Q: The target is a helix-turn-helix protein from Pseudomonadota, and the sequence may be only one domain of it. The binder is a 92-residue minibinder. How far can the structures and outcomes be trusted here?

Target sequence: MAHRMRLSPASLRRSLRAEGQSYQVIKDELRAAIARSLLRESSLTVAEIAVEVGFAEPSAFYRAFRSWTGMSPGDLRSSSGNMDG

Starting binder: MRDRELRAALEALRDFVRRLEARVARGEAIPREAIPAFARAWRALEEAIRRLPPGERPELMRLQPAIGRLVVRPPRLEEVREIREEIERYLA

Structure prediction before any mutation:
Amino acid sequence: MAHRMRLSPASLRRSLRAEGQSYQVIKDELRAAIARSLLRESSLTVAEIAVEVGFAEPSAFYRAFRSWTGMSPGDLRSSSGNMDG
Amino acid sequence: MRDRELRAALEALRDFVRRLEARVARGEAIPREAIPAFARAWRALEEAIRRLPPGERPELMRLQPAIGRLVVRPPRLEEVREIREEIERYLA
Repeated sequence: MAHRMRLSPASLRRSLRAEGQSYQVIKDELRAAIARSLLRESSLTVAEIAVEVGFAEPSAFYRAFRSWTGMSPGDLRSSSGNMDG
Repeated sequence: MRDRELRAALEALRDFVRRLEARVARGEAIPREAIPAFARAWRALEEAIRRLPPGERPELMRLQPAIGRLVVRPPRLEEVREIREEIERYLA
């Protein structure tokens, strides 16, 4: 019998809660990083990029992207084109 | 492959994408518990690519965002398979 192998209820609850918060934060961070990469490195439109990072509507992407970066997607693309080269 | 960190990140992502392929083939969701480790490997890959000279690894610059896309929206099975194969080719 593996009685000592059972999970502690408190430990399990903490792990699940932390993973849930981490999951959402990490997913948003991935979306932001992918969106910035596509804005810098591709000719996709902002609407196409919204779809690529999992938004059903471009307006939701615009709001989320501004929340994440403080900039509109168009501003970032223009800024990238001006920087270095 | 001269960068140990680049190789380690690709191996971790390959293992993740193999498991994802099996799940997508069964119509199963991505396990939430796997996302933190995936993101660490994905960012490690991003950092390793940035240390490469410009233009030295253009395939990796395309591949890295494509790998990330697999977890931000539901992927198609064929998409997962193609990305798994590309990672494996790099590691061969």

A: Both are computed, not measured, so any effect on binding is a prediction and may be wrong. The site lies mostly on target helices, from Tyr23 through Leu30 and Ile34 to Glu41, then Val51 to Val53, with Gly54 in a loop. In the starting design, binder helix 2 lays Ile35, Pro36, Phe38, Ala39 and Trp42 along the target's Tyr23, Ile26, Leu30, Ala33 and Ile34. Arg43 pairs with Glu29. From helix 3, Arg69 pairs with Glu52, and Val72 sits against Arg31, Ile34 and Val53. This is the first reference.

Q: The first step combines E33D in helix 2 with R73Y in a loop. What happens?

A: Glu33 touches no target residue, while Arg73 only grazes Val51, Glu52 and Gly54. The pair is computed to be unfavorable, so the reference stays. The model no longer settles on a binding pose. Tyr73 has no positive charge to offer Glu52, which may contribute, but the two swaps are not separated.

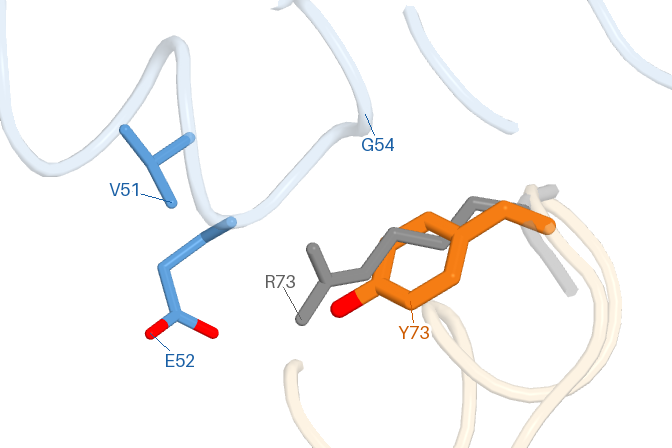
R73Y beside target residues Val51, Glu52 and Gly54, with the old side chain in gray, the new one in orange and the target in blue. Only one of the repeated predictions is pictured each time, with dashes for its possible hydrogen bonds; the discussion ignores those that don't recur across predictions.

Q: Next come F38W and R43E in helix 2, with M61D in helix 3.

A: In the reference, Phe38 rests on Leu30, Arg43 pairs with Glu29, and Met61 lies at the edge of Glu41. The triple variant is a poorer predicted binder and is dropped. Its pose is uncertain, so new contacts can't be read. A likely factor is charge: R43E and M61D both put a negative side chain near a target glutamate.

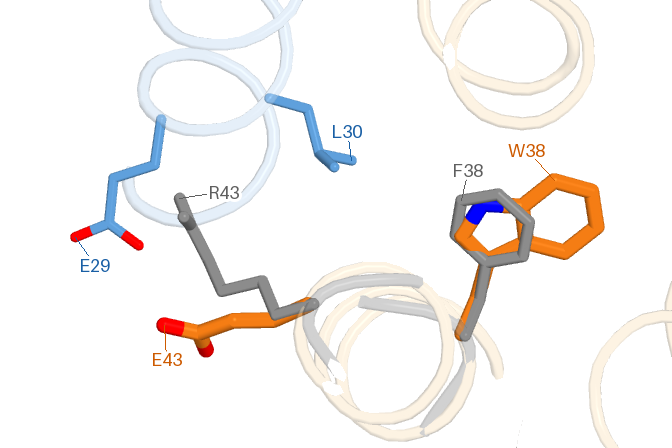
R43E and F38W near target residues Glu29 and Leu30, with the variant laid onto the earlier design's pose.

Q: What if position 43 becomes aromatic instead, R43F, together with V71A in helix 3?

A: Arg43 has its salt bridge with Glu29, and Val71 lightly meets Lys27 and Leu30. Predicted binding is essentially unchanged, and the reference is kept. Phe43 now lies against Glu29, Leu30 and Ala33, while Ala71 keeps the light contacts of Val71. Nonpolar contact may be making up for the lost charge pair.

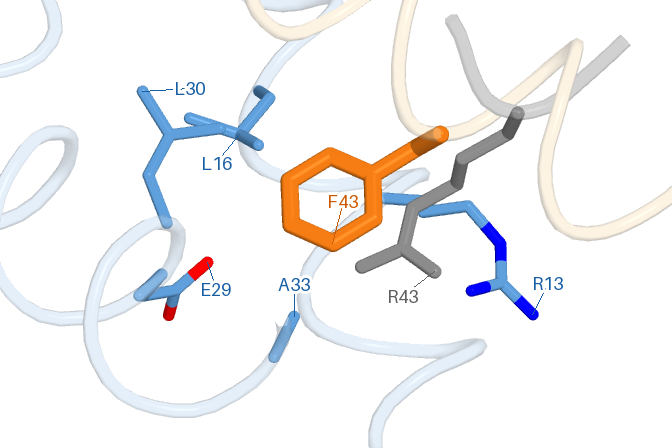
R43F near target residues Glu29, Leu30 and Ala33.

Q: Then three swaps at the interface: R32F and A39L in helix 2, and V72Y in helix 3.

A: Arg32 covers Tyr23, Ala39 sits on Ile26 and Leu30, and Val72 meets Arg31, Ile34 and Val53. With all three changed, the modelled interaction gets weaker, so none is carried forward. No reliable pose emerges. Leu39 and Tyr72 are both larger than the residues they replace, and may crowd a close-fitting surface.

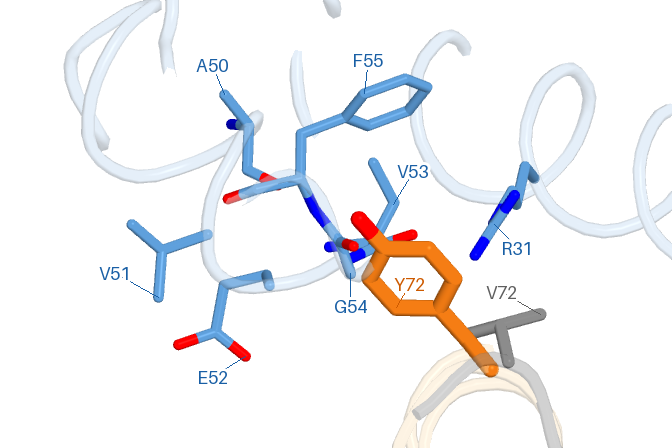
V72Y near target residues Arg31, Val53 and Gly54, with the variant laid onto the earlier design's pose.

Q: V72Y returns in the next step, this time with P36L in helix 2. Does the company matter?

A: Pro36 touches Ile26, and Val72 has the same three neighbors as before. This pair, too, is predicted to bind less well than the reference, which stays in place. The pose is again unclear. The bulk of Tyr72 is a suspect common to both steps, though neither step tests it alone.

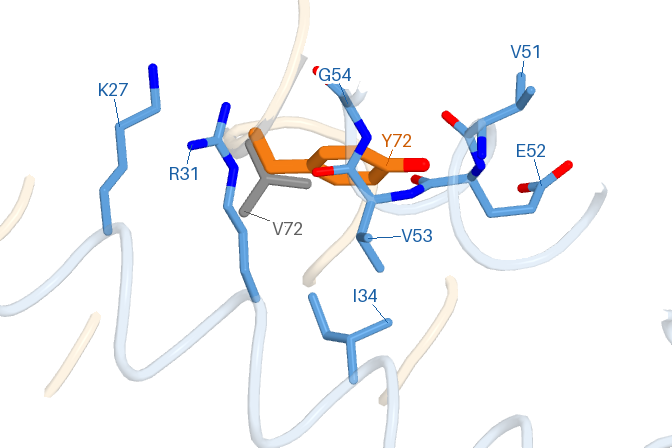
V72Y near target residues Arg31, Ile34 and Val53, with the variant laid onto the earlier design's pose.

Q: Now F38Y in helix 2, with M61R and R69I in helix 3.

A: Phe38 lies on Leu30, Met61 is at the edge of Glu41, and Arg69 has a salt bridge with Glu52. The trio is a better predicted binder, and all three swaps enter the new reference. Tyr38 loses its hold on Leu30, and Arg61 still only skims Glu41. Ile69 gives up the salt bridge but reaches Ile34 as well as Glu52, and Val72 gains Leu30. The added nonpolar contact may outweigh the lost charge pair, but the step can't say which swap helps.

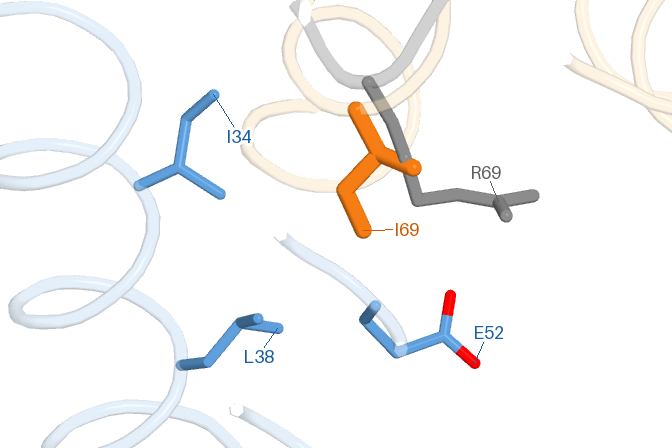
R69I near target residues Ile34, Leu38 and Glu52.

Q: From that reference, R62E in helix 3 and E79R in helix 4 both reverse a charge. Glu79 sits close to the target's Glu52, so is there something to gain?

A: Arg62, for its part, lies near Glu41. Together the swaps are computed to be strongly unfavorable, and the reference stands. The model finds no dependable pose. Glu62 would bring like charge toward Glu41, a plausible cost. Arg79 should suit Glu52 better on charge alone, so its part in the result is unexplained.

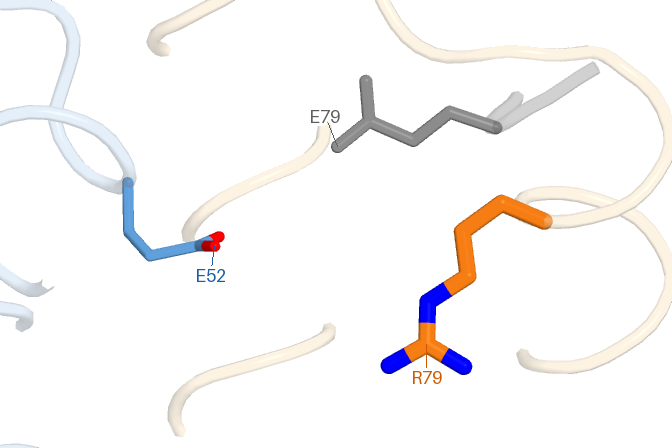
E79R near target residue Glu52.

Q: The next trio is A29E in a loop, W42F in helix 2 and P65T in helix 3.

A: Ala29 touches nothing on the target. Trp42 spans Leu30, Ala33 and Ile34, and Pro65 meets Leu38. Predicted binding is weaker, and the reference is retained. Thr65 adds a hydrogen bond to Ser37, and Arg61 now pairs with Glu41, but Phe42 keeps only Leu30. Pro36 and Ala39 also lose contacts. The smaller aromatic ring at position 42 may cover too little nonpolar surface.

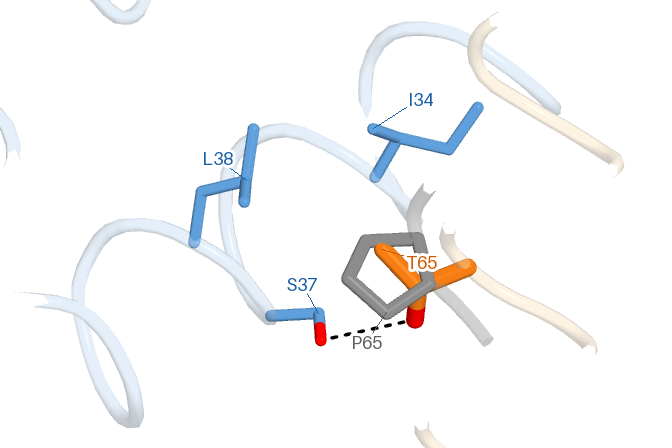
P65T near target residues Ile34, Ser37 and Leu38.

Q: R73W is a single swap in the loop. What does it put at stake?

A: In this reference, the Arg73 side chain hydrogen-bonds to the backbone of Glu52, forms a salt bridge with that residue and rests on Gly54. With Trp there, the variant is a far poorer predicted binder, so Arg73 stays. The pose is no longer clear. Trp can't supply the positive charge that Glu52 attracts, which probably matters, and no other swap shares the blame.

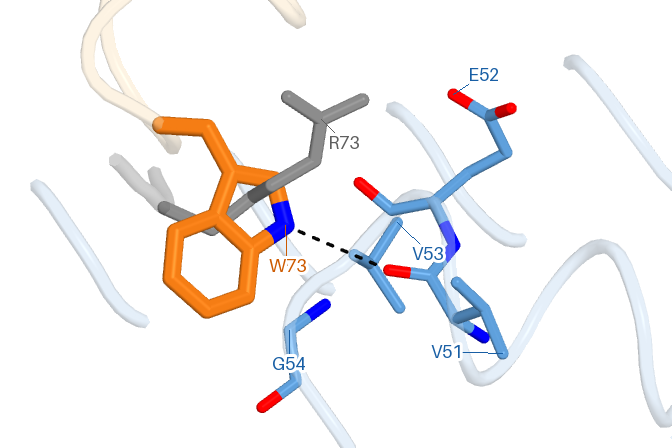
R73W near target residues Glu52, Val53 and Gly54.

Q: What about I69T in helix 3 with E79D in helix 4?

A: Ile69 touches Ile34 and Glu52, and Glu79 holds its negative charge close to Glu52. The modelled interaction stays about as strong as before, and the reference is unchanged. Thr69 loses Ile34 but keeps Glu52, while Asp79 no longer comes near the target. Less nonpolar contact and less like-charge crowding may roughly cancel.

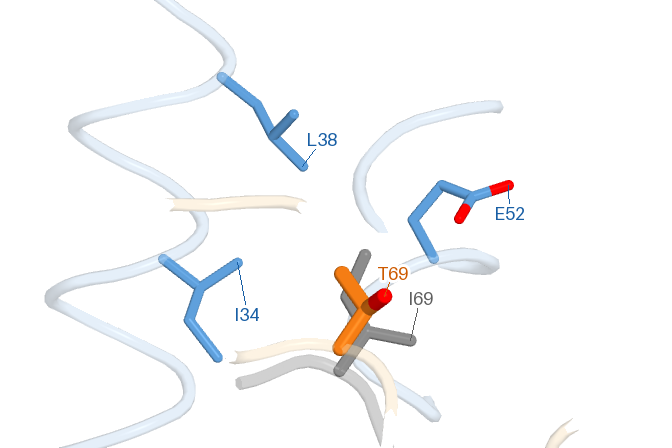
I69T near target residues Ile34, Leu38 and Glu52.

Q: I69R would restore the original arginine. It comes with E33R in helix 2 and V71L in helix 3.

A: Ile69 bridges Ile34 and Glu52, Glu33 brushes Tyr23, and Val71 lightly meets Lys27 and Leu30. The combination is computed to be unfavorable, and the reference holds. Arg69 regains the salt bridge with Glu52 but leaves Ile34. Leu71 settles on Leu30, and Arg33 touches nothing. The lost nonpolar contact at Ile34 may count for more than the regained charge pair, though three swaps are mixed here.

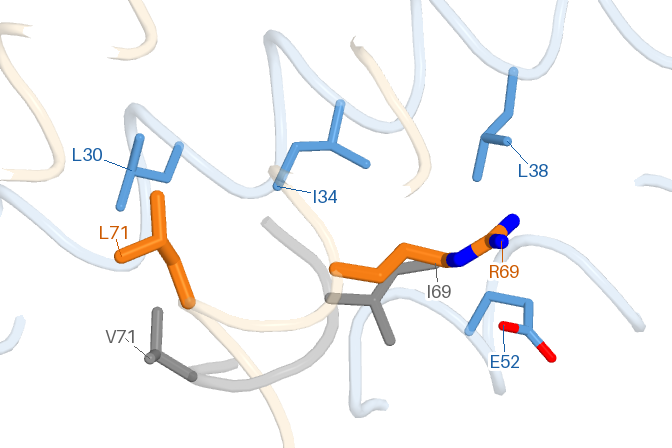
I69R and V71L near target residues Leu30, Ile34 and Glu52.

Q: Next are R43E and E46L in helix 2, and V72A in helix 3.

A: Arg43 lies near Glu29 and Ala33, Glu46 just reaches Ala33, and Val72 fills a spot among Leu30, Arg31, Ile34 and Val53. Predicted binding is much weaker, so all three swaps are discarded. The pose is lost. Ala72 is smaller than Val and offers less nonpolar surface, which may be part of the cause.

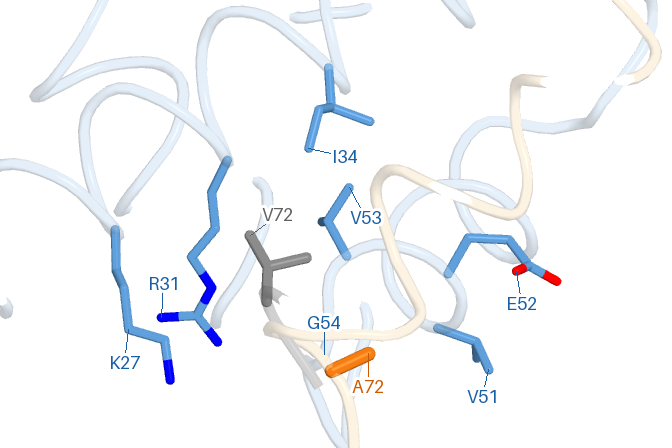
V72A near target residues Arg31, Ile34 and Val53, with the variant laid onto the earlier design's pose.

Q: And E33P with R43I, both in helix 2, plus V71I in helix 3?

A: All three old residues make only light contacts: Glu33 with Tyr23, Arg43 with Glu29 and Ala33, Val71 with Lys27 and Leu30. Even so, the variant is predicted to bind far less well, and the reference remains. No trustworthy pose is found. Such light contacts don't explain so large a drop, and the step doesn't show which swap causes it.

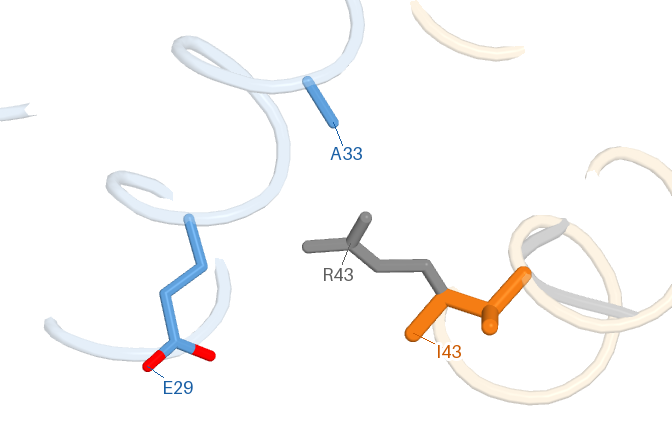
R43I near target residues Glu29 and Ala33, with the variant laid onto the earlier design's pose.

Q: Y38F is a lone swap in helix 2, removing one hydroxyl group. Can that matter?

A: Tyr38 makes no lasting contact with the target. The swap is computed to be favorable, and Phe38 joins the reference. It settles on Leu30, while Val72 loses its own contact there and Arg43 comes near the target's Arg36. Phe lacks the polar hydroxyl of Tyr, so it probably suits nonpolar Leu30 better.

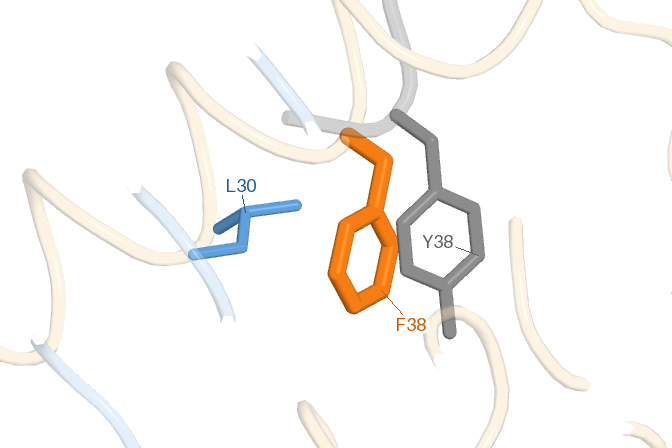
Y38F near target residue Leu30.

Q: Now three conservative swaps: I35L and A39M in helix 2, and R73K in the loop.

A: Ile35 lies on Tyr23, Ala39 on Leu30, and Arg73 holds Glu52 and Gly54. The modelled interaction gets much weaker, and the reference is kept. Leu35 adds Ile26 and Met39 adds Glu29. Lys73 keeps the salt bridge with Glu52 but loses the hydrogen bond to its backbone and the contact with Gly54. That loss may hurt, yet it hardly accounts for the whole drop.

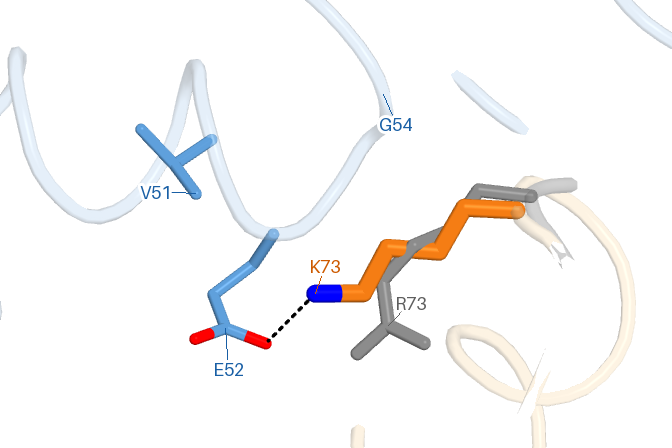
R73K near target residues Val51, Glu52 and Gly54.

Q: The next pair is R32D in helix 2 and P65V in helix 3.

A: Arg32 rests on Tyr23, and Pro65 touches Ser37 and Leu38. The pair is a far better predicted binder, and both swaps are carried forward. Asp32 still lies on Tyr23, and Val65 keeps Leu38 but not Ser37. Nearby, Ile35 trades Tyr23 for Lys27, Pro36 gains Tyr23, and Ile69 lets go of Glu52. Contacts are exchanged more than added, so they don't explain the size of the gain or show which swap brings it.

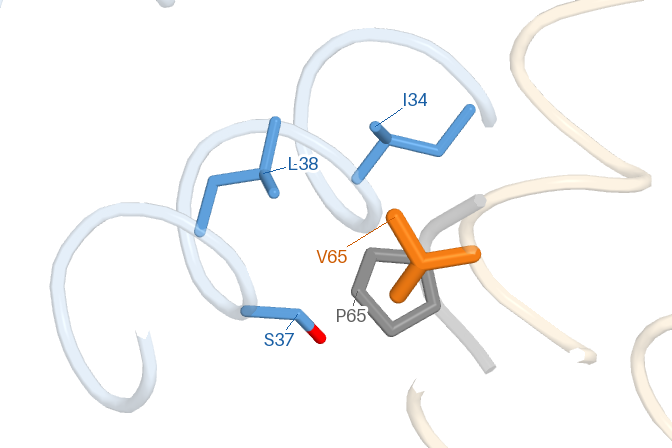
P65V near target residues Ile34, Ser37 and Leu38.

Q: What does L63N do, in helix 3, where Leu63 touches nothing on the target?

A: This single swap makes a poorer predicted binder, so Leu63 is kept. Asn63 doesn't touch the target either, and Arg61 even gains a hydrogen bond to Ser37. The contacts offer no explanation. Perhaps a polar residue here disturbs the binder's own packing.

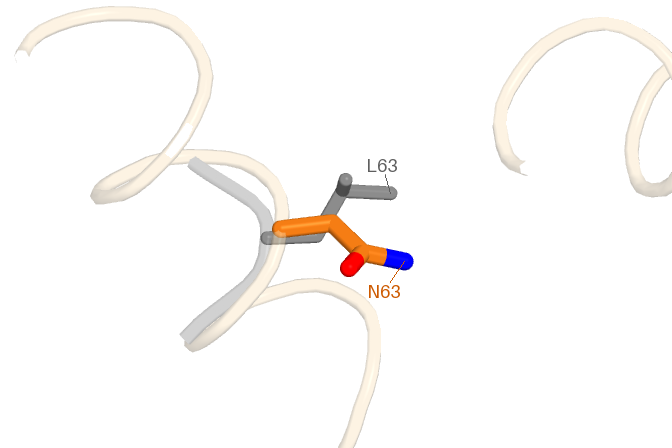
L63N in the binder, with no target residue close enough to be drawn.

Q: Which design is the overall best, then?

A: It is the reference carrying R32D, M61R, P65V and R69I relative to the start, with Phe38 back in place. It is predicted to bind far better than the starting design, through a confidently modelled interface. Whether it binds in reality is unknown.

Final binder: MRDRELRAALEALRDFVRRLEARVARGEAIPDEAIPAFARAWRALEEAIRRLPPGERPELRRLQVAIGILVVRPPRLEEVREIREEIERYLA

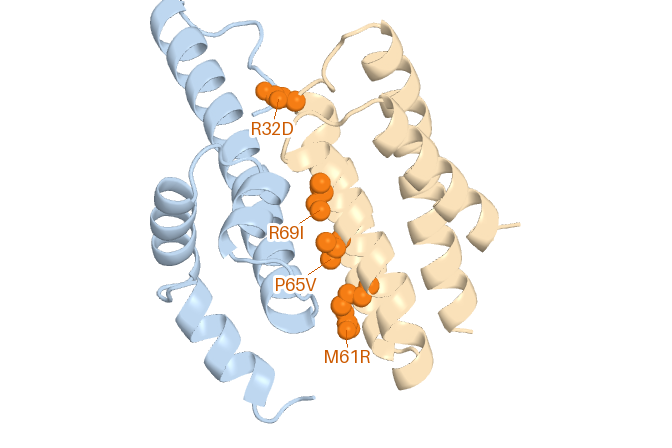
The whole final complex, with the target in pale blue, the binder in pale orange and the side chains that differ from the start as orange spheres.

Q: So what does this target want from a binder?

A: The predictions favor a nonpolar helix 2 face against Tyr23, Ile26, Leu30, Ala33 and Ile34. Phe38 has the clearest support, since it beats Tyr in a direct comparison. Trp42 spans three target residues, and its one replacement, Phe, appears in a weaker trio. Ile35, Pro36 and Ala39 are best left alone, because larger or reshaped side chains there appear only in losing combinations.

On helix 3, a mid-sized Val72 looks suitable: Tyr and Ala both appear only in weaker variants, always in company. Position 69 accepts Ile, and Thr does about as well when paired with E79D. Val65 and Asp32 arrive together in a strongly favored pair, so neither can claim the gain.

For charge, Arg73 is the key residue, gripping Glu52 and resting on Gly54. Trp in its place is strongly disfavored on its own, and Tyr and Lys fall in losing combinations. Arg61 pairs with Glu41 in the final model, though its separate value is untested.

What to avoid is acidic side chains facing Glu29 or Glu41, though that advice rests on combined swaps. Charge matching alone is no guarantee either, as the unexplained E79R step shows. And Leu63 is a reminder that a residue can matter without touching the target.